The target is elongation factor 1-beta, or possibly one domain of it: MGFGDLKSAAGLKVLNEFLADRSYIQGFTPSQADVAVFSALSGPPSADLCHALRWYNHIKSFGKATASFPGQKKDVSAYGPAGGASAADDDDDDDDDIDLFGSDEEDDAAAAELKEKRLAEYAAKKAAKPGPIAKSSIVLDIKPWDDETDLGEMEKLVRGIETDGLVWGASKQVPVGYGIKKLQIMCVVEDAKVGTDFLEESITAFEDFVQSVDVVAFNKI

The starting design is a 67-residue minibinder: NEMLRMMYYFYRRRSMEYMEQIYYAYIELEARGGDDDPELLRIIEMLENNYWYAFDNYMYYKRLLEQ

Computed backbone of the complex, before any changes:
Amino acid sequence: MGFGDLKSAAGLKVLNEFLADRSYIQGFTPSQADVAVFSALSGPPSADLCHALRWYNHIKSFGKATASFPGQKKDVSAYGPAGGASAADDDDDDDDDIDLFGSDEEDDAAAAELKEKRLAEYAAKKAAKPGPIAKSSIVLDIKPWDDETDLGEMEKLVRGIETDGLVWGASKQVPVGYGIKKLQIMCVVEDAKVGTDFLEESITAFEDFVQSVDVVAFNKI
Amino acid sequence: NEMLRMMYYFYRRRSMEYMEQIYYAYIELEARGGDDDPELLRIIEMLENNYWYAFDNYMYYKRLLEQ
């Protein structure tokens, strides 16, 4: 079943529709499944196939890092509609086993399946739980004074801000020029308990570290 | 610009979905006594990687639509 011939218009349409509600070929993270499908294409899909083109450009952006993606690379026929390959699918052993040096790849596949199951459980909890409490997601850009400012320590200080209704999430450091990076951090707040004024005031209080704080995204959940 | 709006809404929705899943994952982590749950920490890492991919694309298409 799968996608069919990914060098044909029909296969590309199947791929495009499969990716309409997915970021990756298998699960919620980049994996060797994405590499296998990407390698089967003859080039970027047309702009009319917007989901496939979006995905293609995303996988391409990883460059050489795709070699480090987790999982076992299987034949492309093992992926797609009606059929993501199981970790124990022996039809694909030859292709996957070429890259394998023992049981680690099988253990990785089982661990990936468990992780996908847990991600699906969290998604189901969210979908089944119409929260009566209004919450918002907020992403903040926190800029240091200079390139000598310790962003790790600055992040510790920010995460040390605790109040009822505030949950900090992931962060990353983003270059802004001249060797300086900003801290980009996300959080979820209960709208009735935590406002952006509190966050901005609390963060800028770390005067030795923080030059400015900007709210770059604010979306109700 | 129908395609640009479709991409904008897709990544915005996806980023919000991952943000909410991360929120519940951190609540679960706190309930389990914090940093000693390596399985949950790995799930959070996967969710966070997906979140940043979706968020960066959401910001990209937002900028294109504002032009």
């Amino acid at each position: 079943m799968g996608f069919g011939d990914l060098k044909s218009a029909a296969g590309l349409k199947v791929l495009n529709e499969f990716l309409a509600d997915r970021s990756y070929i298998q699960g919620f993270t980049p994996s060797q499944a994405d590499v296998a499908v990407f390698s089967a294409l003859s080039g970027p899909p047309s702009a009319d196939l917007c989901h496939a083109l979006r995905w293609y450009n995303h996988i391409k952006s990883f460059g050489k890092a795709t070699a480090s993606f987790p999982g076992q690379k299987k034949d492309v026929s093992a992926y797609g509609p009606a059929g993501g390959a199981s970790a124990a699918d022996d039809d694909d052993d030859d292709d996957d086993d070429i890259d394998l040096f023992g049981s680690d790849e099988e253990d990785d596949a089982a661990a990936a399946e468990l992780k996908e199951k847990r991600l699906a459980e969290y998604a189901a909890k969210k979908a089944a739980k119409p929260g009566p409490i209004a919450k918002s997601s907020i992403v903040l850009d926190i800029k240091p004074w200079d390139d000598e400012t310790d962003l790790g320590e600055m992040e510790k200080l920010v995460r040390g801000i605790e109040t009822d209704g505030l949950v900090w999430g992931a962060s990353k450091q983003v270059p802004v020029g001249y060797g300086i990076k900003k801290l980009q951090i996300m959080c979820v707040v209960e709208d009735a308990k935590v406002g952006t004024d509190f966050l901005e005031e609390s963060i800028t209080a770390f005067e030795d570290f923080v030059q400015s704080v900007d709210v770059v995204a604010f979306n109700k959940i | 610009n129908e395609m640009l709006r479709m991409m904008y809404y897709f990544y915005r929705r996806r980023s919000m979905e991952y943000m909410e899943q991360i929120y519940y994952a951190y609540i679960e982590l706190e309930a389990r006594g914090g940093d000693d749950d390596p399985e949950l920490l790995r799930i959070i890492e996967m969710l966070e990687n997906n979140y940043w991919y979706a968020f960066d694309n959401y910001m990209y298409y937002k900028r294109l639509l504002e032009q």

Every structure and every verdict on binding here is a computed prediction, not a measurement.

If the binder is given valine in place of Asp56, it is predicted to bind the target far worse. Asp56, on the binder's second helix, forms a salt bridge with target Lys172, and the variant cannot be placed reliably on the target. Valine has no charge to offer the lysine, which probably explains the loss. The starting sequence remains the working design.

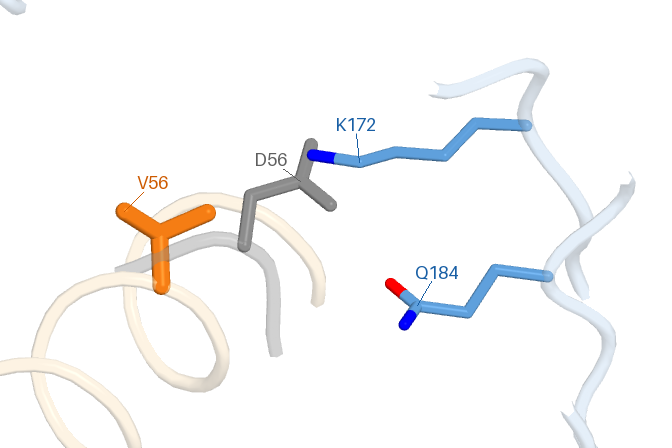
Valine in place of Asp56 near target Lys172 and Gln184, with the old side chain gray, the new one orange and target residues blue. Dashes in these pictures mark polar contacts in a single prediction; a bond that most other predictions lack is treated as absent in the text.

Scoring isoleucine in place of Tyr23 together with methionine in place of Leu47 suggests poorer predicted binding. Tyr23, on the first helix, lies against target Lys135, Val167 and Val188, while binder Leu47, on the second, meets target Leu119. The variant has no dependable pose. Isoleucine may be too short to cover the ring's patch, but either substitution could be responsible, and neither is kept.

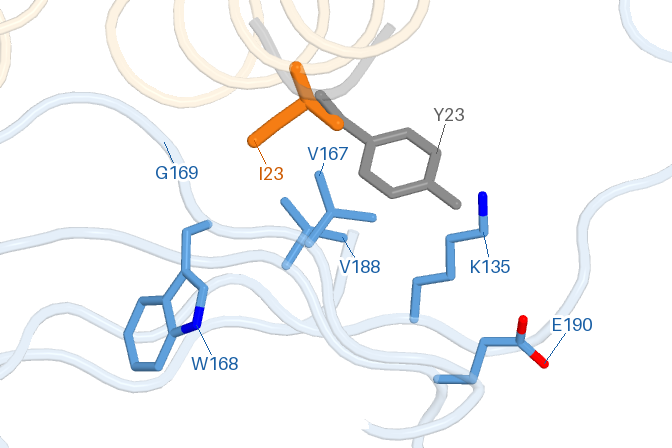
Isoleucine in place of Tyr23, with target residues including Lys135, Val167 and Val188.

Binding is evaluated for leucine in place of Arg14, which is predicted neither to help nor to hurt. This first-helix arginine has no steady partner in the working design. Leucine reaches target His58, but binder Arg12 loses its hydrogen bond to target Asn219. The gain and loss may cancel, and Arg14 stays.

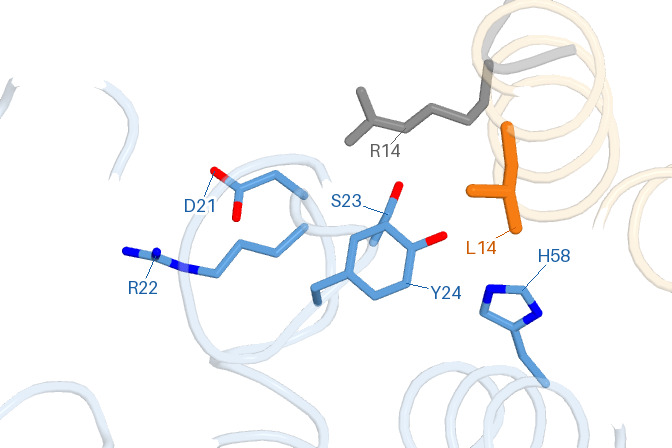
Leucine in place of Arg14, with target Asp21 through Tyr24 and His58.

With arginine in place of Tyr53 and leucine in place of Phe55, the binder is expected to bind worse. On the second helix, Tyr53 rests against target Ser23 and His58, and Phe55 against target Val139 and Ala217. Removing both rings plausibly costs packing surface, although the variant gives no reliable pose in which to check this. The pair is dropped.

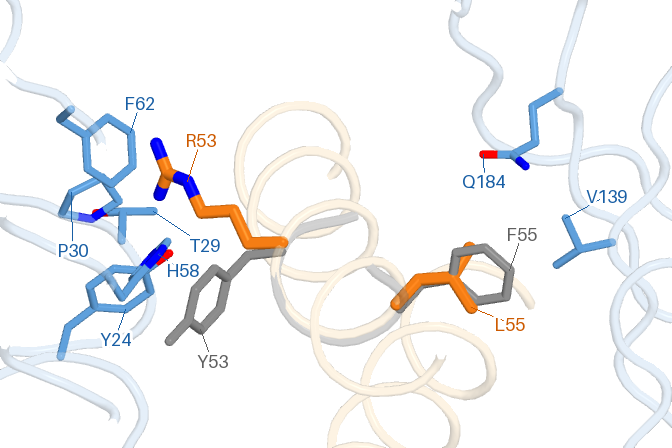
Arginine in place of Tyr53 and leucine in place of Phe55, laid onto the earlier pose, with target residues including His58 and Val139.

Scoring glutamate in place of Asn50 and phenylalanine in place of Tyr51 suggests better predicted binding. Asn50 has no lasting contact, whereas the glutamate hydrogen-bonds to target Tyr24 and packs against it. Binder residue 51 meets target Met186 with or without its hydroxyl. The first helix also gains: Phe10 meets target Ala20, Arg14 meets target Arg22, and Tyr18 hydrogen-bonds to the backbone of target Phe28. The glutamate's bond is a plausible cause, but this step does not isolate it. Both substitutions enter the working design.

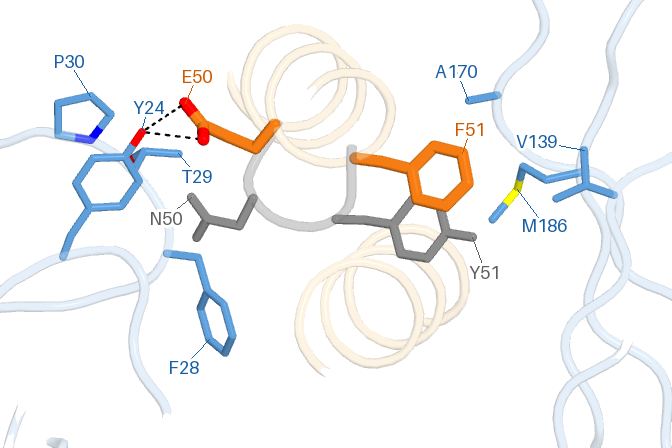
Glutamate in place of Asn50 and phenylalanine in place of Tyr51, with target residues including Tyr24 and Met186.

Binding is evaluated for tyrosine in place of Leu47 and leucine in place of Phe55, which together are predicted to hurt it greatly. Leu47 only grazes target Phe28 in the working design, while Phe55 still covers target Val139 and Ala217. No trustworthy pose emerges. Both variants carrying Leu55 fare poorly, hinting that the ring matters, though each has a second change. Neither substitution is kept.

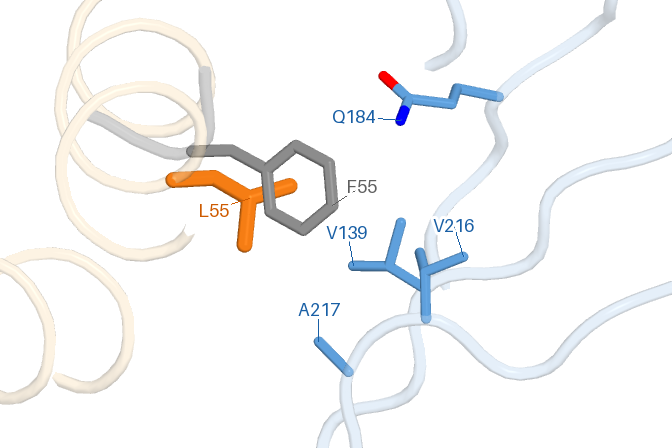
Leucine in place of Phe55, with target Val139, Gln184, Val216 and Ala217.

Given tyrosine in place of Glu17, the binder is predicted to bind better. Either side chain at this first-helix position only brushes target Phe28, so direct contact explains little. Elsewhere, binder Met6 gains packing with target His51, and binder Leu47 with target Phe28. An aromatic ring may be a more suitable neighbor for that phenylalanine than a carboxylate. Tyr17 is carried forward.

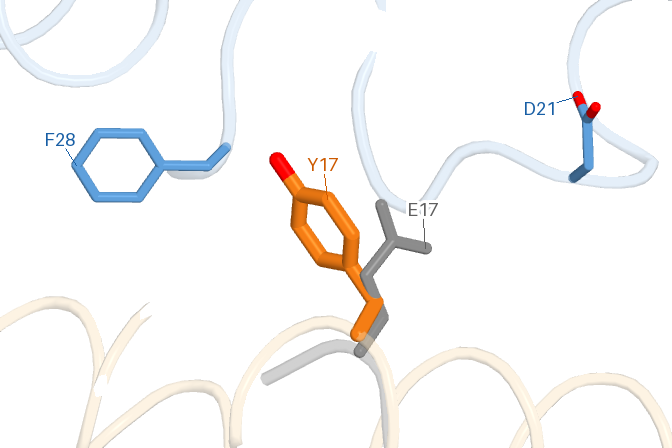
Tyrosine in place of Glu17, with target Asp21 and Phe28.

Scoring arginine in place of Met7 and isoleucine in place of Met46 suggests poorer modelled binding. Met7 lies against target Cys50 and Arg54, where another positive charge may be unwelcome, and the new arginine merely skims target Ala20. Isoleucine loses the contact of Met46 with target Thr29. The binder shifts, gaining contacts that include a salt bridge from its Glu28 to target Lys126, but its Met6 leaves target Cys50 and His51, and its Phe10 leaves target Ala20. Both methionines stay.

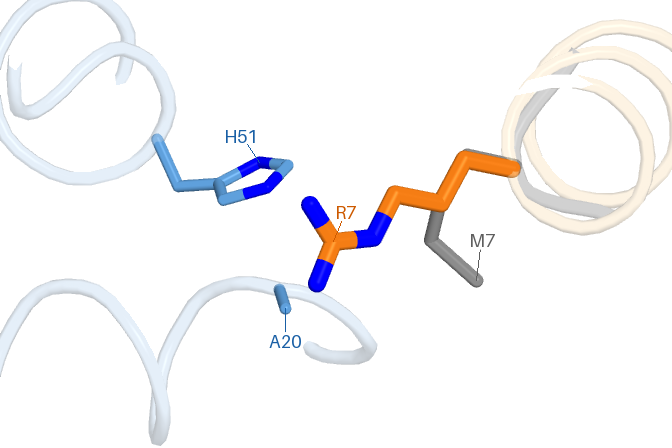
Arginine in place of Met7, with the old binder laid onto the new pose beside target Ala20 and His51.

Binding is evaluated for methionine in place of Glu28 and threonine in place of Glu50, a pair predicted to hurt it. Glu28 has no steady partner here, and methionine adds packing with target Leu119 and Tyr122. The shorter Thr50 still touches target Tyr24, but loses the hydrogen bond to it and the contact with target Thr29. Those losses may outweigh the new packing, and the working design is unchanged.

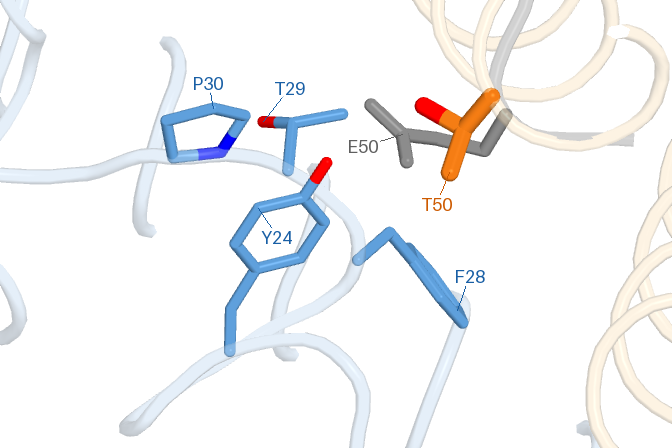
Threonine in place of Glu50, with target Tyr24, Phe28, Thr29 and Pro30.

If the binder receives glutamate in place of Met3, it is predicted to bind worse. Near the start of the first helix, the methionine lightly touches target Cys50, and the glutamate just reaches target Ala47. Binder Arg12 regains its hydrogen bond to target Asn219, while binder Met46 comes away from target Thr29. These small changes do not clearly explain the result. Met3 is retained.

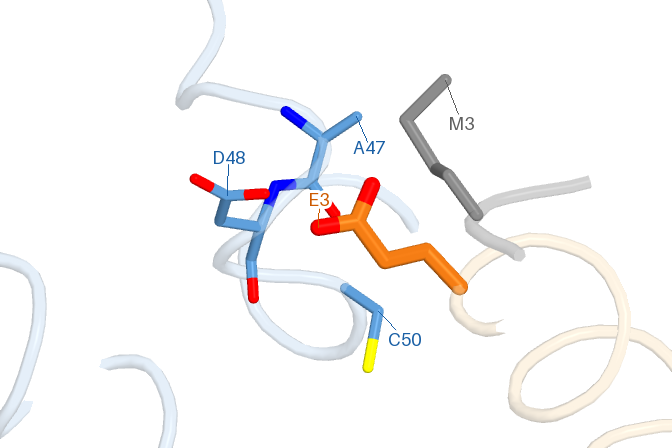
Glutamate in place of Met3, with target Ala47, Asp48 and Cys50.

Scoring glycine in place of Arg42 and tyrosine in place of Phe55 suggests essentially unchanged predicted binding. Binder position 42 has no steady contact either way. Tyr55 keeps the packing with target Val139, though not with Ala217, which fits the idea that an aromatic ring is useful here. The pair is not adopted.

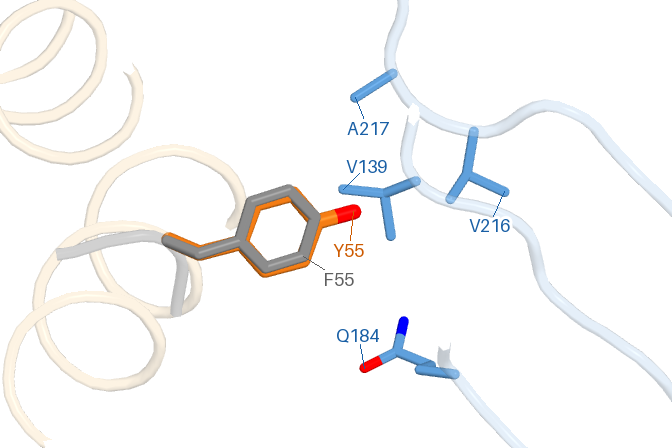
Tyrosine in place of Phe55, with target Val139, Gln184, Val216 and Ala217.

Binding is evaluated for glutamine in place of Phe10 and asparagine in place of Tyr58, which are expected to weaken it. Phe10 sits among target Ala20, Asp21, Arg22 and Arg54, while Tyr58 only grazes target Ala217 and Asn219. Neither smaller amide holds a contact, and the pose moves. Binder Tyr11 and Arg12 gain hydrogen bonds, but Met6 loses its packing and Arg14 its bond to the backbone of target Asp21. Losing Phe10 is plausibly the greater cost, and both rings stay.

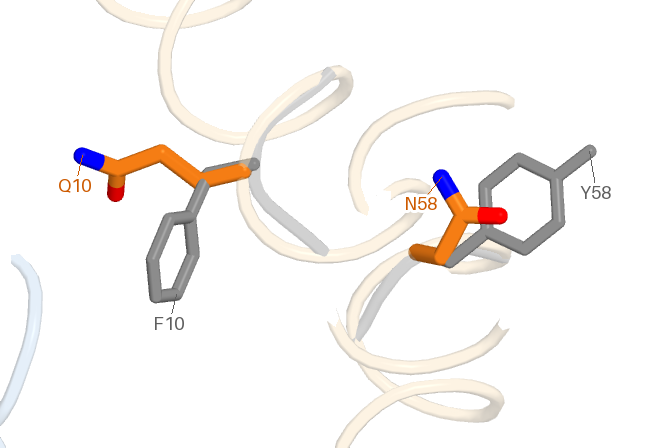
Glutamine in place of Phe10 and asparagine in place of Tyr58, with the old binder laid onto the new pose and no target residue near enough to draw.

With valine in place of Met3 and tryptophan in place of Met16, the binder is expected to bind far worse. Valine brushes target Cys50 much as methionine does. Met16 contacts target Asn219 and Ile221, whereas tryptophan keeps only the former, and nearby binder Met19 trades target Val188 for Val139. The rigid indole may fit poorly where a flexible chain lay, though it is not tested alone. Both substitutions are discarded.

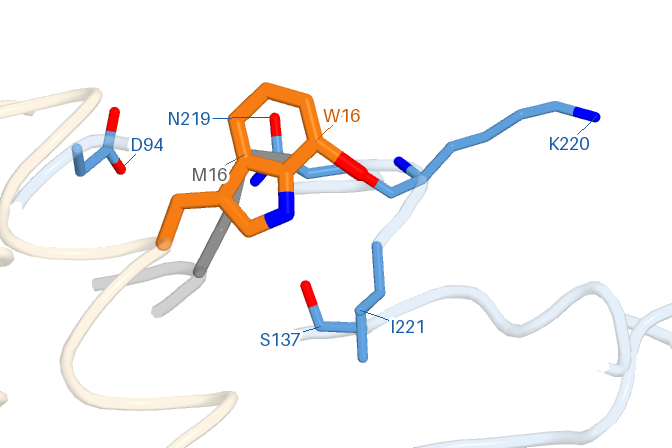
Tryptophan in place of Met16, with target residues including Ser137, Asn219 and Ile221.

Scoring glutamine in place of Glu28 and phenylalanine in place of Trp52 suggests much poorer predicted binding. Binder position 28 lacks a steady partner before and after. Phe52 meets the same target residues as the tryptophan, Ala170, Ser171, Lys172 and Gln184, and binder Met3 gains packing with target Cys50. The contacts do not explain so large a drop, although the broader indole may cover these strands more fully. The working design stands.

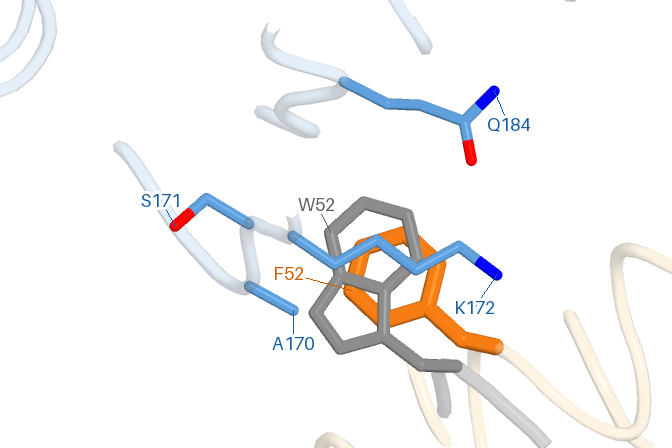
Phenylalanine in place of Trp52, with target Ala170, Ser171, Lys172 and Gln184.

Binding is evaluated for alanine in place of Glu50 and tryptophan in place of Phe51, which are predicted to hurt it. Alanine gives up target Tyr24 and Thr29 and scarcely reaches target Phe28. Tryptophan keeps target Met186 and adds Val139. Elsewhere, binder Tyr18 loses hydrogen bonds to target Ser23 and the Phe28 backbone. Removing Glu50 again accompanies a decline, though the extra bulk next to it could contribute. Neither change is kept.

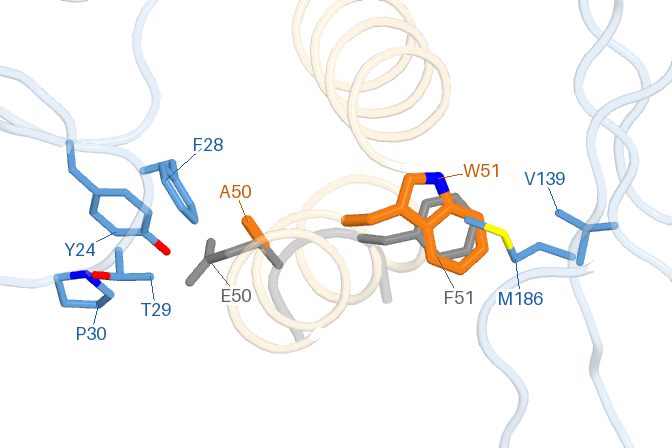
Alanine in place of Glu50 and tryptophan in place of Phe51, with target residues including Tyr24, Phe28, Val139 and Met186.

If the binder is given alanine in place of Met19 and isoleucine in place of Gln21, it is predicted to bind far better. Met19 spans target Ser137, Met186 and Val188, of which alanine keeps only Met186. Gln21 skims target Leu119 and Ala123, whereas isoleucine settles against target Phe28. Binder Phe51 and Trp52 both gain contact with target Val139, although binder Tyr18 loses its bond to target Ser23. The small alanine may let the rings seat closer while isoleucine adds nonpolar packing, but their shares cannot be separated. Both are carried forward.

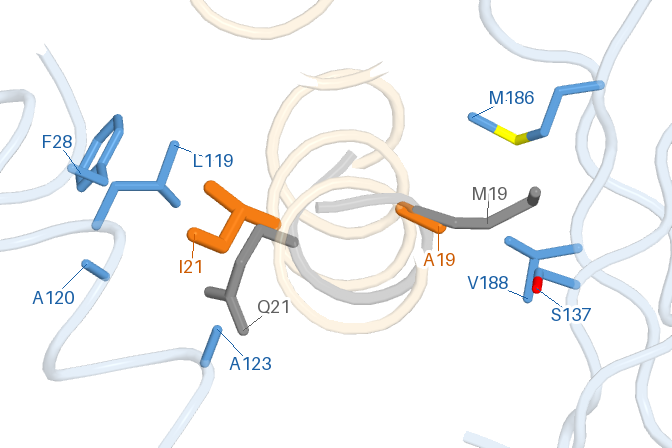
Alanine in place of Met19 and isoleucine in place of Gln21, with target residues including Phe28, Ser137, Met186 and Val188.

The best design overall carries Tyr17, Ala19, Ile21, Glu50 and Phe51, and is predicted to bind far better than the start: NEMLRMMYYFYRRRSMYYAEIIYYAYIELEARGGDDDPELLRIIEMLENEFWYAFDNYMYYKRLLEQ

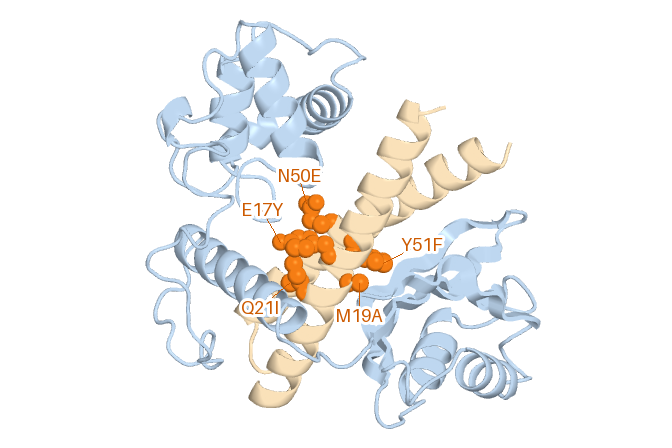
The final complex, with the target pale blue, the binder pale orange and the side chains that differ from the start as orange spheres.

The predictions favor a binder that covers both the target's strands and the loops and helices near its N terminus. Facing the strands, they favor binder Asp56 paired with target Lys172, and aromatic rings at binder positions 51, 52 and 55 around target Val139, with tryptophan at 52 and phenylalanine or tyrosine at 55. Alongside these go a flexible Met16, a small Ala19 and an aromatic Tyr23. Facing the N-terminal region, they favor binder Glu50 bonded to target Tyr24, binder Tyr17 and Ile21 around target Phe28, and binder Met7 and Phe10 against target Arg54.

The predictions disfavor removing the binder's carboxylates at 50 and 56, adding charge at 3 or 7, trading interface rings for smaller side chains, and placing tryptophan at 16 or 51. Of these preferences, only those at 3, 17 and 56 rest on single substitutions, and the others are inferred from pairs.